Reading a Minibinder Surface, One Replacement at a Time

The target is the Transposase IS701-like DDE domain-containing protein from Actinomycetes, and the binder is a minibinder of 65 residues.

Target sequence: MYSTGPGPLLHYFQWLEDVFTRAEPRRHAYKYLCWLLSRPAPPGSEDGRNRLLTTARWDEDQVRDRVRDLVVGHLGSRKTSLVISEEGFVKKGSSSAGVTRQYCATSGRIENCQIGVFLLHRDTTGNTVAIDRELLIPPPWAENPAARRHAGIPDRRQCASREAAALAMINRALDSGMPARWVVADAPYYGDSAAFRRALEHRRVPYVLASNAGSPLVSQRAAPGGYVRWQLGRREGGSYVCYAPARTDLGELAAAASYSQAVPAHFASARGEAGLDRYSVRKWRSWYRHMTLAMFAHAVLRITACRPTTLLPN

Starting binder, the first parent sequence: MVDKAEIVKKYNLSEKDQEKIIRIYAKENGLPYDTSISASAQLPYIISMSDPETIKSLYEKLKEQ

Structure prediction before any mutation:
């Protein structure tokens, strides 16, 4: 494992400098990334960090797009897969945007938590890097305009379901021109949603998605354009629902189904090495700002680990 | 896995024997078997989803039939 000290971060931070058009936010963004990568965190004032996530002028969606472009440029190929995933962030109190008692896959139990839905880029070696994020706005918040306004959640753009969040993220990735060999998820929300499957099929995006629906060991049906829909029975119950070109081998479907196994280790690394859960901000926009900067920090680590520091461009 | 590929290569099953393996697997796991799909098409799924010891056990049960 190669060190990610200031050299590699400084190198990749150059691709963000024009997002931070004012010097003070730019300086604080670099310091924030250093802070996220530090273990233990250096001592110092939190005022600059708090202002960066709240009042500073910069576009966290532009940073999101730069993270995606960086990851695709260094790790991408026509065999890239997209893994839909989520991470729970346990919180005290009721003020954090989208917080409620809900199932937290991270802990395996009901927690008072925020749920982030993440899109992971998986390269051919199985290395994963998050390229997009959406905060889940669960029913108690979706049905409470006053709470949403208090937390700064926009009236228009809220991701009330995992399926909607994932589809928005996948469409952003595909609209940017990146290829996706597979879209994969092991949580049954996606495979159980006919609307989600139809949206992917409309774009001819192959997928392998867990589903609660039972199935024979293998069943299949022709689909338009030389594609096939499969349903694959699972030992533990439920199935995988799949869509891909007719010539696809069922071993390939099984392999893609396994890609979600990397999700727990991905988030353990993101939390432990890049400070993914190292935040106290409660507002909707501040969550996106923190998560996007943490994703950038983690992307630098994952790219650097795949490209030894002696091979970095001058 | 390397161990899986060696096991499969070693046994070189006929289509008829592949069908028997699939029926054994389906029965043991409570999964209905769809005869409209060839055994050679279904077997890669079973192999990919199973550890090497499970594959070896399935092949041993074939000999008992």
């Amino acid at each position: 494992m190669y060190s990610t000290g200031p050299g590699p971060l400084l190198h990749y931070f150059q691709w963000l400098e024009d997002v931070f058009t004012r010097a003070e936010p730019r300086r604080h963004a670099y310091k924030y990334l250093c802070w996220l990568l530090s273990r233990p965190a250096p001592p110092g004032s939190e005022d600059g960090r708090n202002r960066l996530l709240t009042t500073a002028r910069w576009d966290e969606d532009q940073v999101r797009d730069r993270v995606r472009d960086l990851v695709v440029g260094h790790l991408g190929s026509r065999k890239t897969s997209l893994v839909i995933s989520e991470e729970g962030f346990v919180k005290k109190g009721s003020s954090s945007a989208g917080v409620t008692r809900q199932y937290c896959a991270t802990s395996g139990r009901i927690e008072n938590c925020q749920i982030g839905v993440f899109l992971l880029h998986r390269d051919t070696t199985g290395n994963t890097v998050a390229i997009d994020r959406e905060l889940l706005i669960p029913p108690p918040w979706a049905e409470n305009p006053a709470a949403r306004r208090h937390a700064g959640i926009p009236d228009r753009r809220q991701c009330a379901s995992r399926e909607a969040a994932a589809l928005a993220m996948i469409n952003r990735a595909l609209d940017s021109g990146m290829p996706a060999r597979w879209v994969v998820a092991d949580a049954p929300y996606y495979g159980d949603s006919a609307a989600f499957r139809r949206a992917l099929e409309h774009r001819r995006v192959p997928y392998v998605l867990a589903s609660n629906a039972g199935s024979p060991l293998v069943s299949q049906r022709a689909a338009p354009g030389g594609y096939v829909r499969w349903q694959l029975g699972r030992r533990e119950g439920g199935s995988y629902v799949c869509y891909a070109p007719a010539r696809t081998d069922l071993g390939e479907l099984a392999a893609a189904a396994s890609y979600s196994q990397a999700v727990p280790a991905h988030f353990a690394s993101a939390r432990g090495e890049a400070g993914l859960d190292r935040y106290s901000v409660r507002k909707w926009r501040s969550w996106y700002r923190h998560m996007t900067l943490a994703m950038f920090a983690h992307a630098v680590l994952r790219i650097t680990a795949c490209r030894p520091t002696t091979l970095l461009p001058n | 896995m390397v161990d899986k590929a060696e096991i499969v290569k070693k046994y070189n099953l006929s289509e008829k024997d592949q069908e028997k393996i699939i029926r054994i697997y389906a029965k043991e796991n409570g999964l209905p078997y769809d005869t409209s799909i060839s055994a050679s098409a279904q077997l890669p799924y079973i192999i990919s989803m199973s550890d090497p010891e499970t594959i070896k056990s399935l092949y041993e049960k074939l000999k008992e039939q």

Every structure here is a computed model, and every effect on binding comes from a computational interface score, not from an experiment.

Could Ile37Val together with Ser57Ala give the binder a tighter hold on the target? No, the hold is predicted to stay similar, so the parent sequence is unchanged. Ile37 sits in a binder loop against the target's Val218, Ser219 and Gln220. Valine keeps Val218 and Gln220 but loses Ser219. Residue 57, in the binder's last helix, has no steady contact with the target before or after. Valine is only slightly smaller than isoleucine and just as nonpolar, which may be why so little changes.

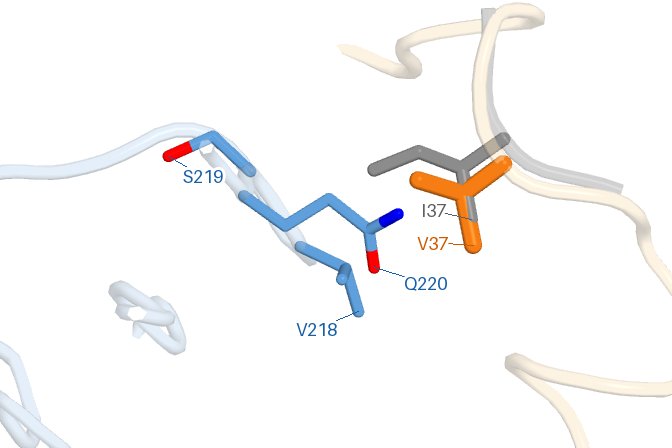
Ile37Val beside the target's Val218, Ser219 and Gln220, with the old side chain in gray, the new one in orange and the target's residues in blue. Only one of the repeated predictions is pictured each time, with dashes for its possible hydrogen bonds; the text counts only contacts that most of the models share.

Are Thr54Glu and Lys56Leu, both in the binder's last helix, expected to be affinity-enhancing or affinity-reducing? Expected to be enhancing, and both replacements enter the parent sequence. Thr54 makes only slight contact with the target's Arg235, whereas Glu54 forms a salt bridge with it. Residue 56 touches nothing steadily in either version. The backbone of the binder's Met49 also gains a hydrogen bond to Arg235, while Tyr25 loses its contact there. The likely reason is charge: a negative glutamate suits a positive arginine. Still, the two replacements are not tested apart.

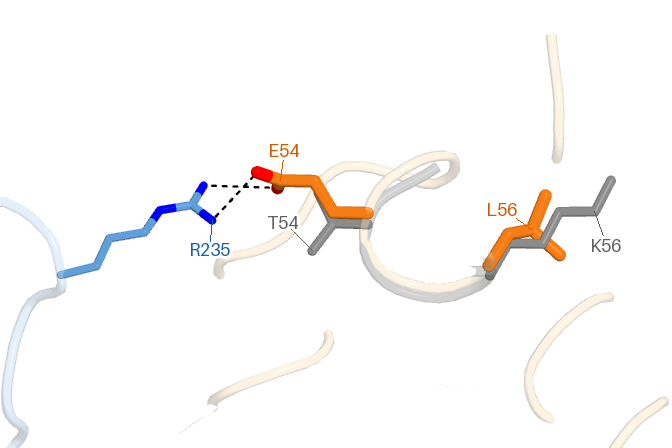
Thr54Glu and Lys56Leu, shown with the target's Arg235.

I need a binder at least as good as the parent sequence. Does the variant with Gln42His and Pro44Glu clear that bar? Yes, and it is predicted to surpass it, so both replacements are kept. They sit in the binder's third helix. Gln42 touches the target's Val218, and His42 reaches Leu217 as well. Pro44 has little contact, while the Glu44 side chain hydrogen-bonds to the backbone of Gly251 and rests against that residue. Nearby, Ala41 gains contact with Leu250, and Tyr45 with Val218. Glu44 also lies close to Asp249, which carries the same negative charge, so the added contacts presumably outweigh some repulsion.

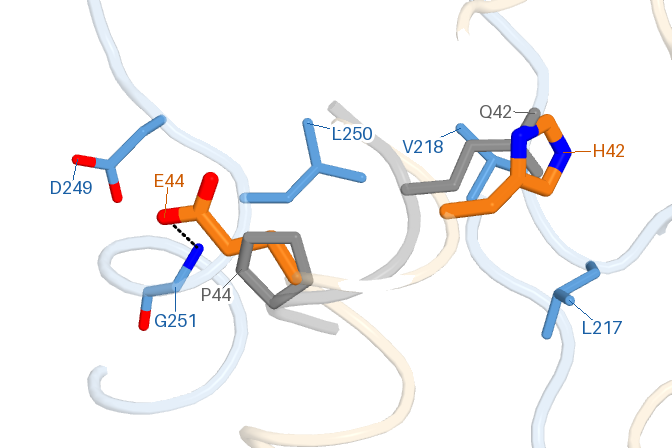
Gln42His and Pro44Glu near the target's Leu217, Val218, Asp249, Leu250 and Gly251.

Could Pro32Ala and Glu54Phe give a tighter hold? No, a looser hold is predicted, and the parent sequence stands. Pro32, in a binder loop, touches the target's Pro216 and shares a backbone-to-backbone hydrogen bond with Leu217; Ala32 keeps both. Phe54 still lies against Arg235, but the salt bridge is gone, as is the hydrogen bond from Met49's backbone. Leu31 loses Arg234, though Tyr25, Ile37 and Met49 each pick up a contact. An uncharged ring probably cannot replace glutamate's attraction to arginine, but the effect of Pro32Ala is not separated from it.

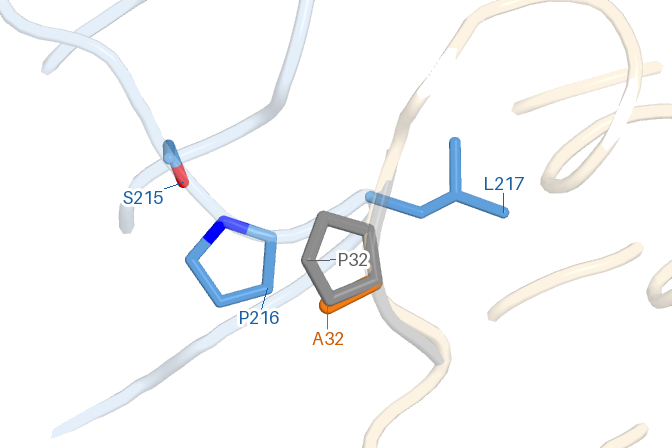
Pro32Ala beside the target's Ser215, Pro216 and Leu217.

Is the pair Leu31His and Tyr45Glu expected to be affinity-enhancing or affinity-reducing? Expected to be strongly reducing, so neither is kept. In the parent sequence, Leu31 touches the target's Leu217, Gly233 and Arg234. Tyr45, in the third helix, meets Leu217, Val218, Leu232 and Leu250, and its side chain hydrogen-bonds to the backbone of Gly233. The variant's model is too uncertain for its new contacts to be read. One plausible reason is that both replacements put more polar side chains among largely nonpolar neighbors.

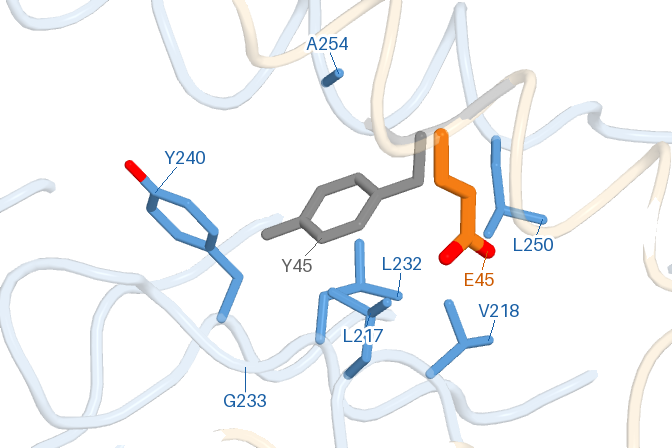
Tyr45Glu, with the variant laid onto the earlier design's pose, near the target's Leu217, Val218, Leu232, Gly233, Tyr240, Leu250 and Ala254.

Again I need a binder that at least equals the parent sequence. Do Pro32Gly and Glu54Val deliver one? No, the variant is predicted to fall short and is set aside. Gly32 keeps the backbone hydrogen bond with the target's Leu217 but no longer touches Pro216. Val54 has only slight contact with Arg235 and no salt bridge. Leu31 loses Arg234, and Met49's backbone loses its bond to Arg235. Glycine has no side chain and valine no charge, so either replacement could contribute.

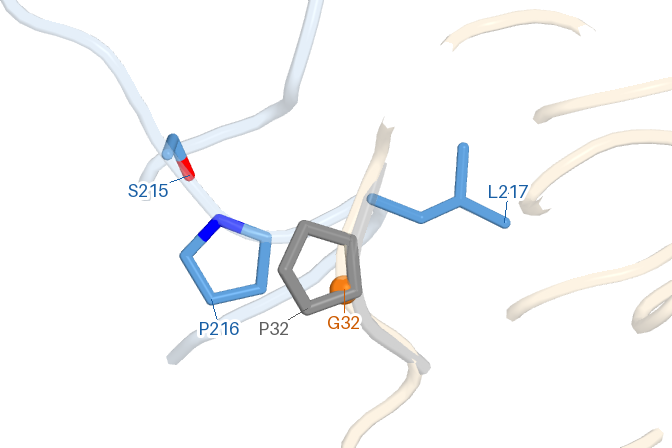
Pro32Gly, tried with Glu54Val, beside the target's Ser215, Pro216 and Leu217.

Could Pro32Gly hold the target more tightly when it is paired with Ala41Gly instead? No, the prediction is a looser hold, and the parent sequence carries on. Gly32 again keeps the hydrogen bond to Leu217 and gives up Pro216. In the third helix, Gly41 nearly loses the contact that Ala41 makes with the target's Leu250. Leu31 also loses Arg234 and Tyr45 loses Val218, while Ile37 gains Ser219. Both replacements remove nonpolar surface, which may explain the weaker result.

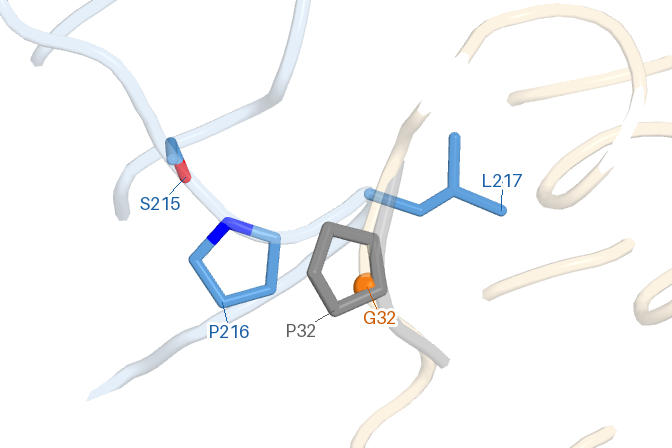
Pro32Gly, tried with Ala41Gly, beside the target's Ser215, Pro216 and Leu217.

Ile37Val returns, now with Ser48Ala: expected to be affinity-enhancing or affinity-reducing? Expected to be enhancing, and both join the parent sequence. Val37 touches the target's Val218 and Gln220, just as Ile37 does here. Residue 48, in the third helix, stays in slight contact with Gly251 and Ala254. The visible change is at Glu44, whose side chain gains a hydrogen bond to the backbone of Leu250 but no longer rests against Gly251. These small shifts do not fully explain the gain, and the round does not show which replacement matters.

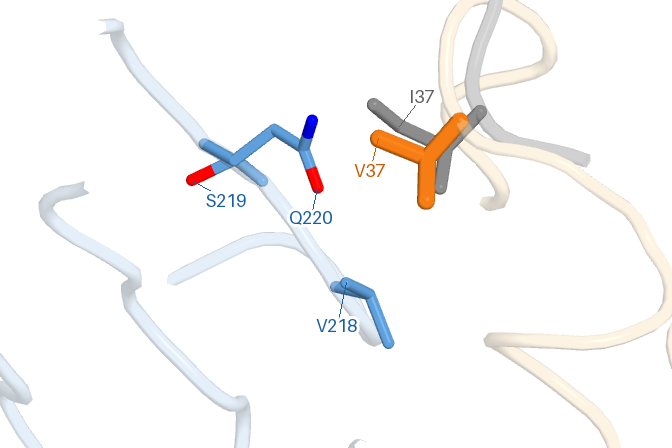
Ile37Val in this newer parent sequence, beside the target's Val218, Ser219 and Gln220.

Does a variant with Pro32Leu and His42Ile match the parent sequence or better it? Neither, since it is predicted to fall short, and both replacements are dropped. Leu32 keeps Pro216 and the backbone hydrogen bond with Leu217, and Ile42 keeps Leu217 and Val218. The only listed loss is Glu44's hydrogen bond to the backbone of Leu250. The contacts at the replaced positions therefore do not explain the result.

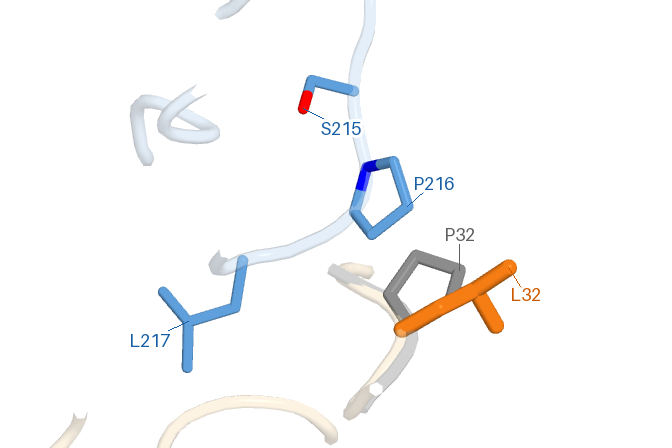
Pro32Leu beside the target's Ser215, Pro216 and Leu217.

Could Leu31Val and Ser50Arg, both in binder loops, tighten the hold? No, a much looser hold is predicted, and the parent sequence remains. Val31 still touches the target's Leu217 but loses Gly233 and Arg234. Ser50 makes slight contact with Arg235; Arg50 rests against it, bringing two positive charges close together. Asn29 loses Arg235, Tyr45 loses Leu250, and Glu44's hydrogen bond moves from the backbone of Leu250 to that of Gly251. Repulsion between the arginines is a likely contributor, alongside the shorter side chain at 31.

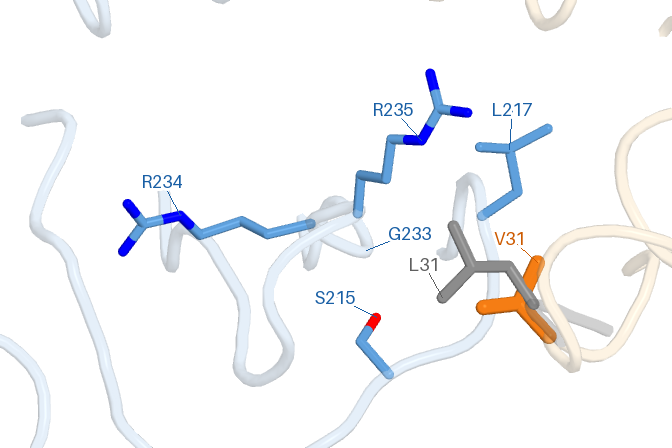
Leu31Val near the target's Ser215, Leu217, Gly233, Arg234 and Arg235.

Would two tryptophans, Asp34Trp and Met49Trp, be affinity-enhancing or affinity-reducing? They are expected to be strongly reducing, and neither is carried forward. Asp34, in a loop, only grazes the target's Pro216, Val218 and Ser219. Met49, in the third helix, lies against Ala254, and its backbone hydrogen-bonds to Arg235. The model gives no dependable placement for either tryptophan, so their contacts cannot be compared. Tryptophan is far bulkier than both residues it replaces, and may simply not fit.

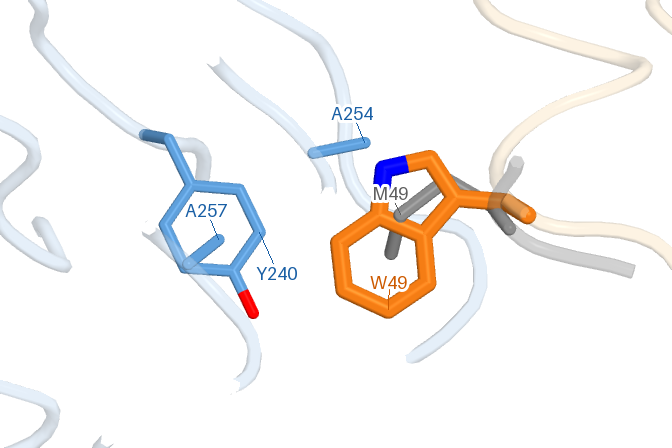
Met49Trp near the target's Tyr240, Ala254 and Ala257.

The bar is still the parent sequence. Does the variant with Val37Thr and Glu54Leu clear it? No, it is predicted to fall short, and the parent sequence is kept. Thr37 holds on to the target's Val218 but loses Gln220. Leu54 rests against Arg235 without a salt bridge. The hydrogen bonds from Met49's backbone to Arg235 and from Glu44 to the backbone of Leu250 disappear, though Tyr25 gains Arg235 and Glu44 touches Leu250. Losing the charge pair at 54 is a reasonable suspect, but threonine's added polarity may matter too.

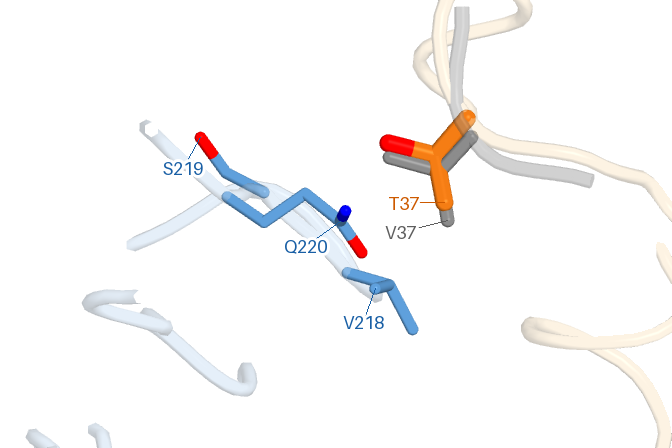
Val37Thr beside the target's Val218, Ser219 and Gln220.

Could Ala41Gly and Tyr45Phe give a tighter hold? No, a much looser one is predicted, and both are rejected. Phe45 keeps the target's Leu217, Val218 and Leu232 and gains Ala254, but it loses Leu250 and the hydrogen bond to the backbone of Gly233. Gly41 has only slight contact with Leu250, and Glu44's hydrogen bond there is lost. Phenylalanine lacks tyrosine's hydroxyl group, which fits the missing bond to Gly233, although Ala41Gly may share the blame.

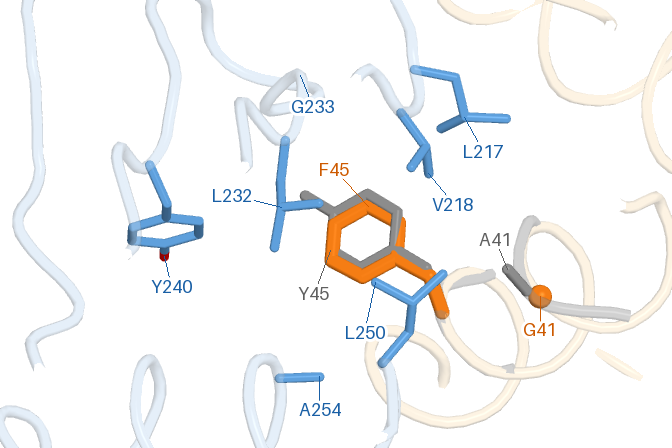
Tyr45Phe and Ala41Gly near the target's Leu217, Val218, Leu232, Gly233, Tyr240, Leu250 and Ala254.

Is Met1Tyr with Tyr45Glu expected to enhance or reduce affinity? To reduce it strongly, so the parent sequence is unchanged. Met1, at the start of the binder, touches the target's Ala255, and Tyr45 has the nonpolar contacts and hydrogen bond described earlier. Neither new side chain is placed with confidence. A charged glutamate among Leu217, Val218, Leu232 and Leu250 is again a plausible cause, though Met1Tyr cannot be ruled out.

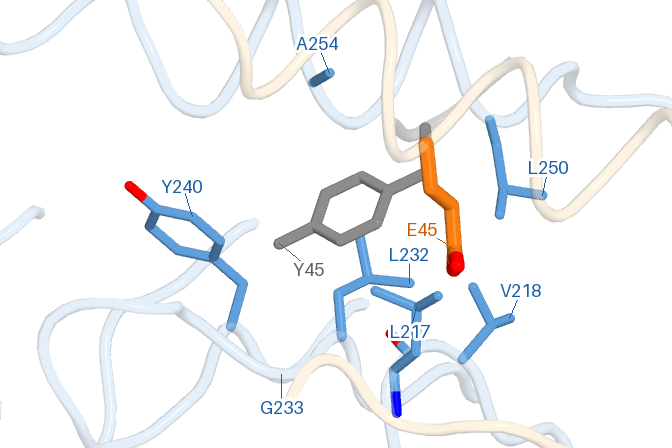
Tyr45Glu, tried with Met1Tyr and laid onto the earlier design's pose, near the target's Leu217, Val218, Leu232, Gly233, Tyr240, Leu250 and Ala254.

Does pairing Tyr45Phe with Ala48Thr produce a binder at least as good as the parent sequence? No, it is predicted to fall far short, and neither replacement stays. Phe45 keeps all four nonpolar neighbors and adds Ala254, yet loses the hydrogen bond to Gly233's backbone. Thr48 makes fuller contact with Gly251 and Ala254 than Ala48 does. Elsewhere, Leu31 loses Arg234, and Glu44 trades its hydrogen bond to Leu250 for contact with Gly251. More contact does not rescue this variant, and the lost hydroxyl group at 45 is a likely part of the reason.

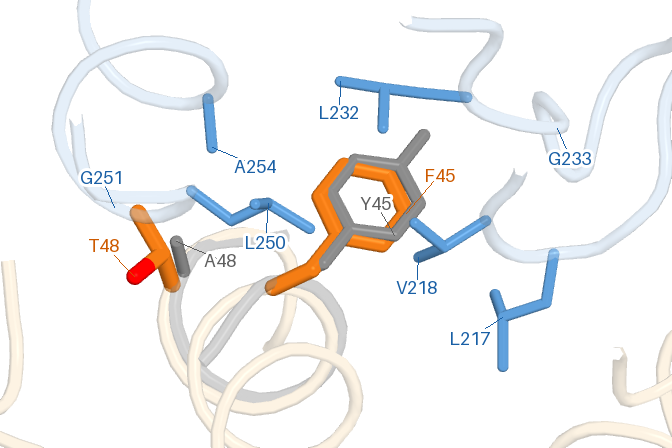
Tyr45Phe and Ala48Thr near the target's Leu217, Val218, Leu232, Gly233, Leu250, Gly251 and Ala254.

Could Met1Glu and Tyr25Trp bring a tighter hold? No, the hold is predicted to be much looser, and the parent sequence stays as it is. Glu1 has no steady contact, so Ala255 is lost. Trp25, in the binder's second helix, keeps the target's Leu217 and gains Arg235. Meanwhile Leu31 loses Arg234, Met49 loses Ala254, and Glu44 gives up its hydrogen bond to Leu250 while still touching it. A charged residue is a poor match for nonpolar Ala255, but the round cannot say how much Tyr25Trp contributes.

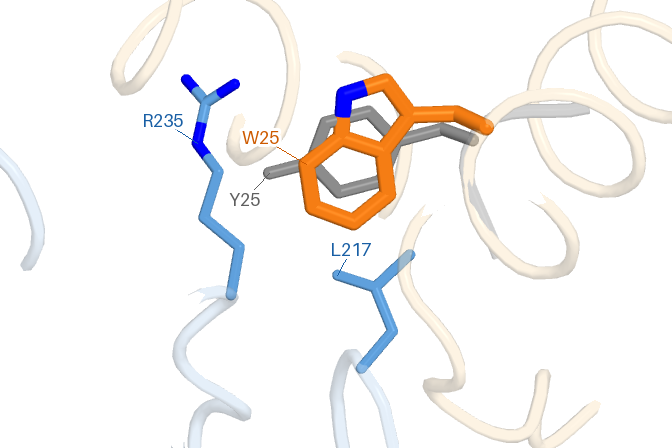
Tyr25Trp near the target's Leu217 and Arg235.

The overall best is therefore the parent sequence that carries Ile37Val, Gln42His, Pro44Glu, Ser48Ala, Thr54Glu and Lys56Leu, and it is predicted to bind far better than the starting binder.

Final binder: MVDKAEIVKKYNLSEKDQEKIIRIYAKENGLPYDTSVSASAHLEYIIAMSDPEEILSLYEKLKEQ

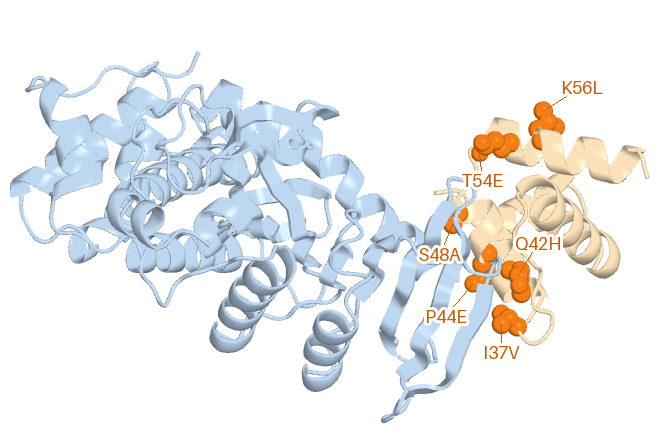
The whole final complex, with the target in pale blue, the binder in pale orange and the side chains that differ from the start as orange spheres.

What does this target want from a binder? The predictions favor a tyrosine at 45, whose ring meets Leu217, Val218, Leu232 and Leu250 while its side chain hydrogen-bonds to the backbone of Gly233. Glutamate and phenylalanine there both came with large losses, always alongside another replacement. At 54, they favor an acid facing Arg235: phenylalanine, valine and leucine all came with weaker predictions. Adding positive charge near Arg235, as at 50, looks unwise.

Around these, the favored side chains are mostly nonpolar: leucine at 31, proline at 32, valine at 37, alanine at 41 and methionine at 1 and 49. Alanine, glycine and leucine at 32 all accompanied losses, even when the contacts survived. Histidine at 42 and glutamate at 44 arrived together, so their credit is shared, as it is for valine at 37 and alanine at 48. What to avoid, on these predictions, is charge in the nonpolar patch around 45, glycine where a side chain makes contact, and tryptophan at 34 and 49 together. Because every round changed two positions, each of these lessons is a lead to test singly.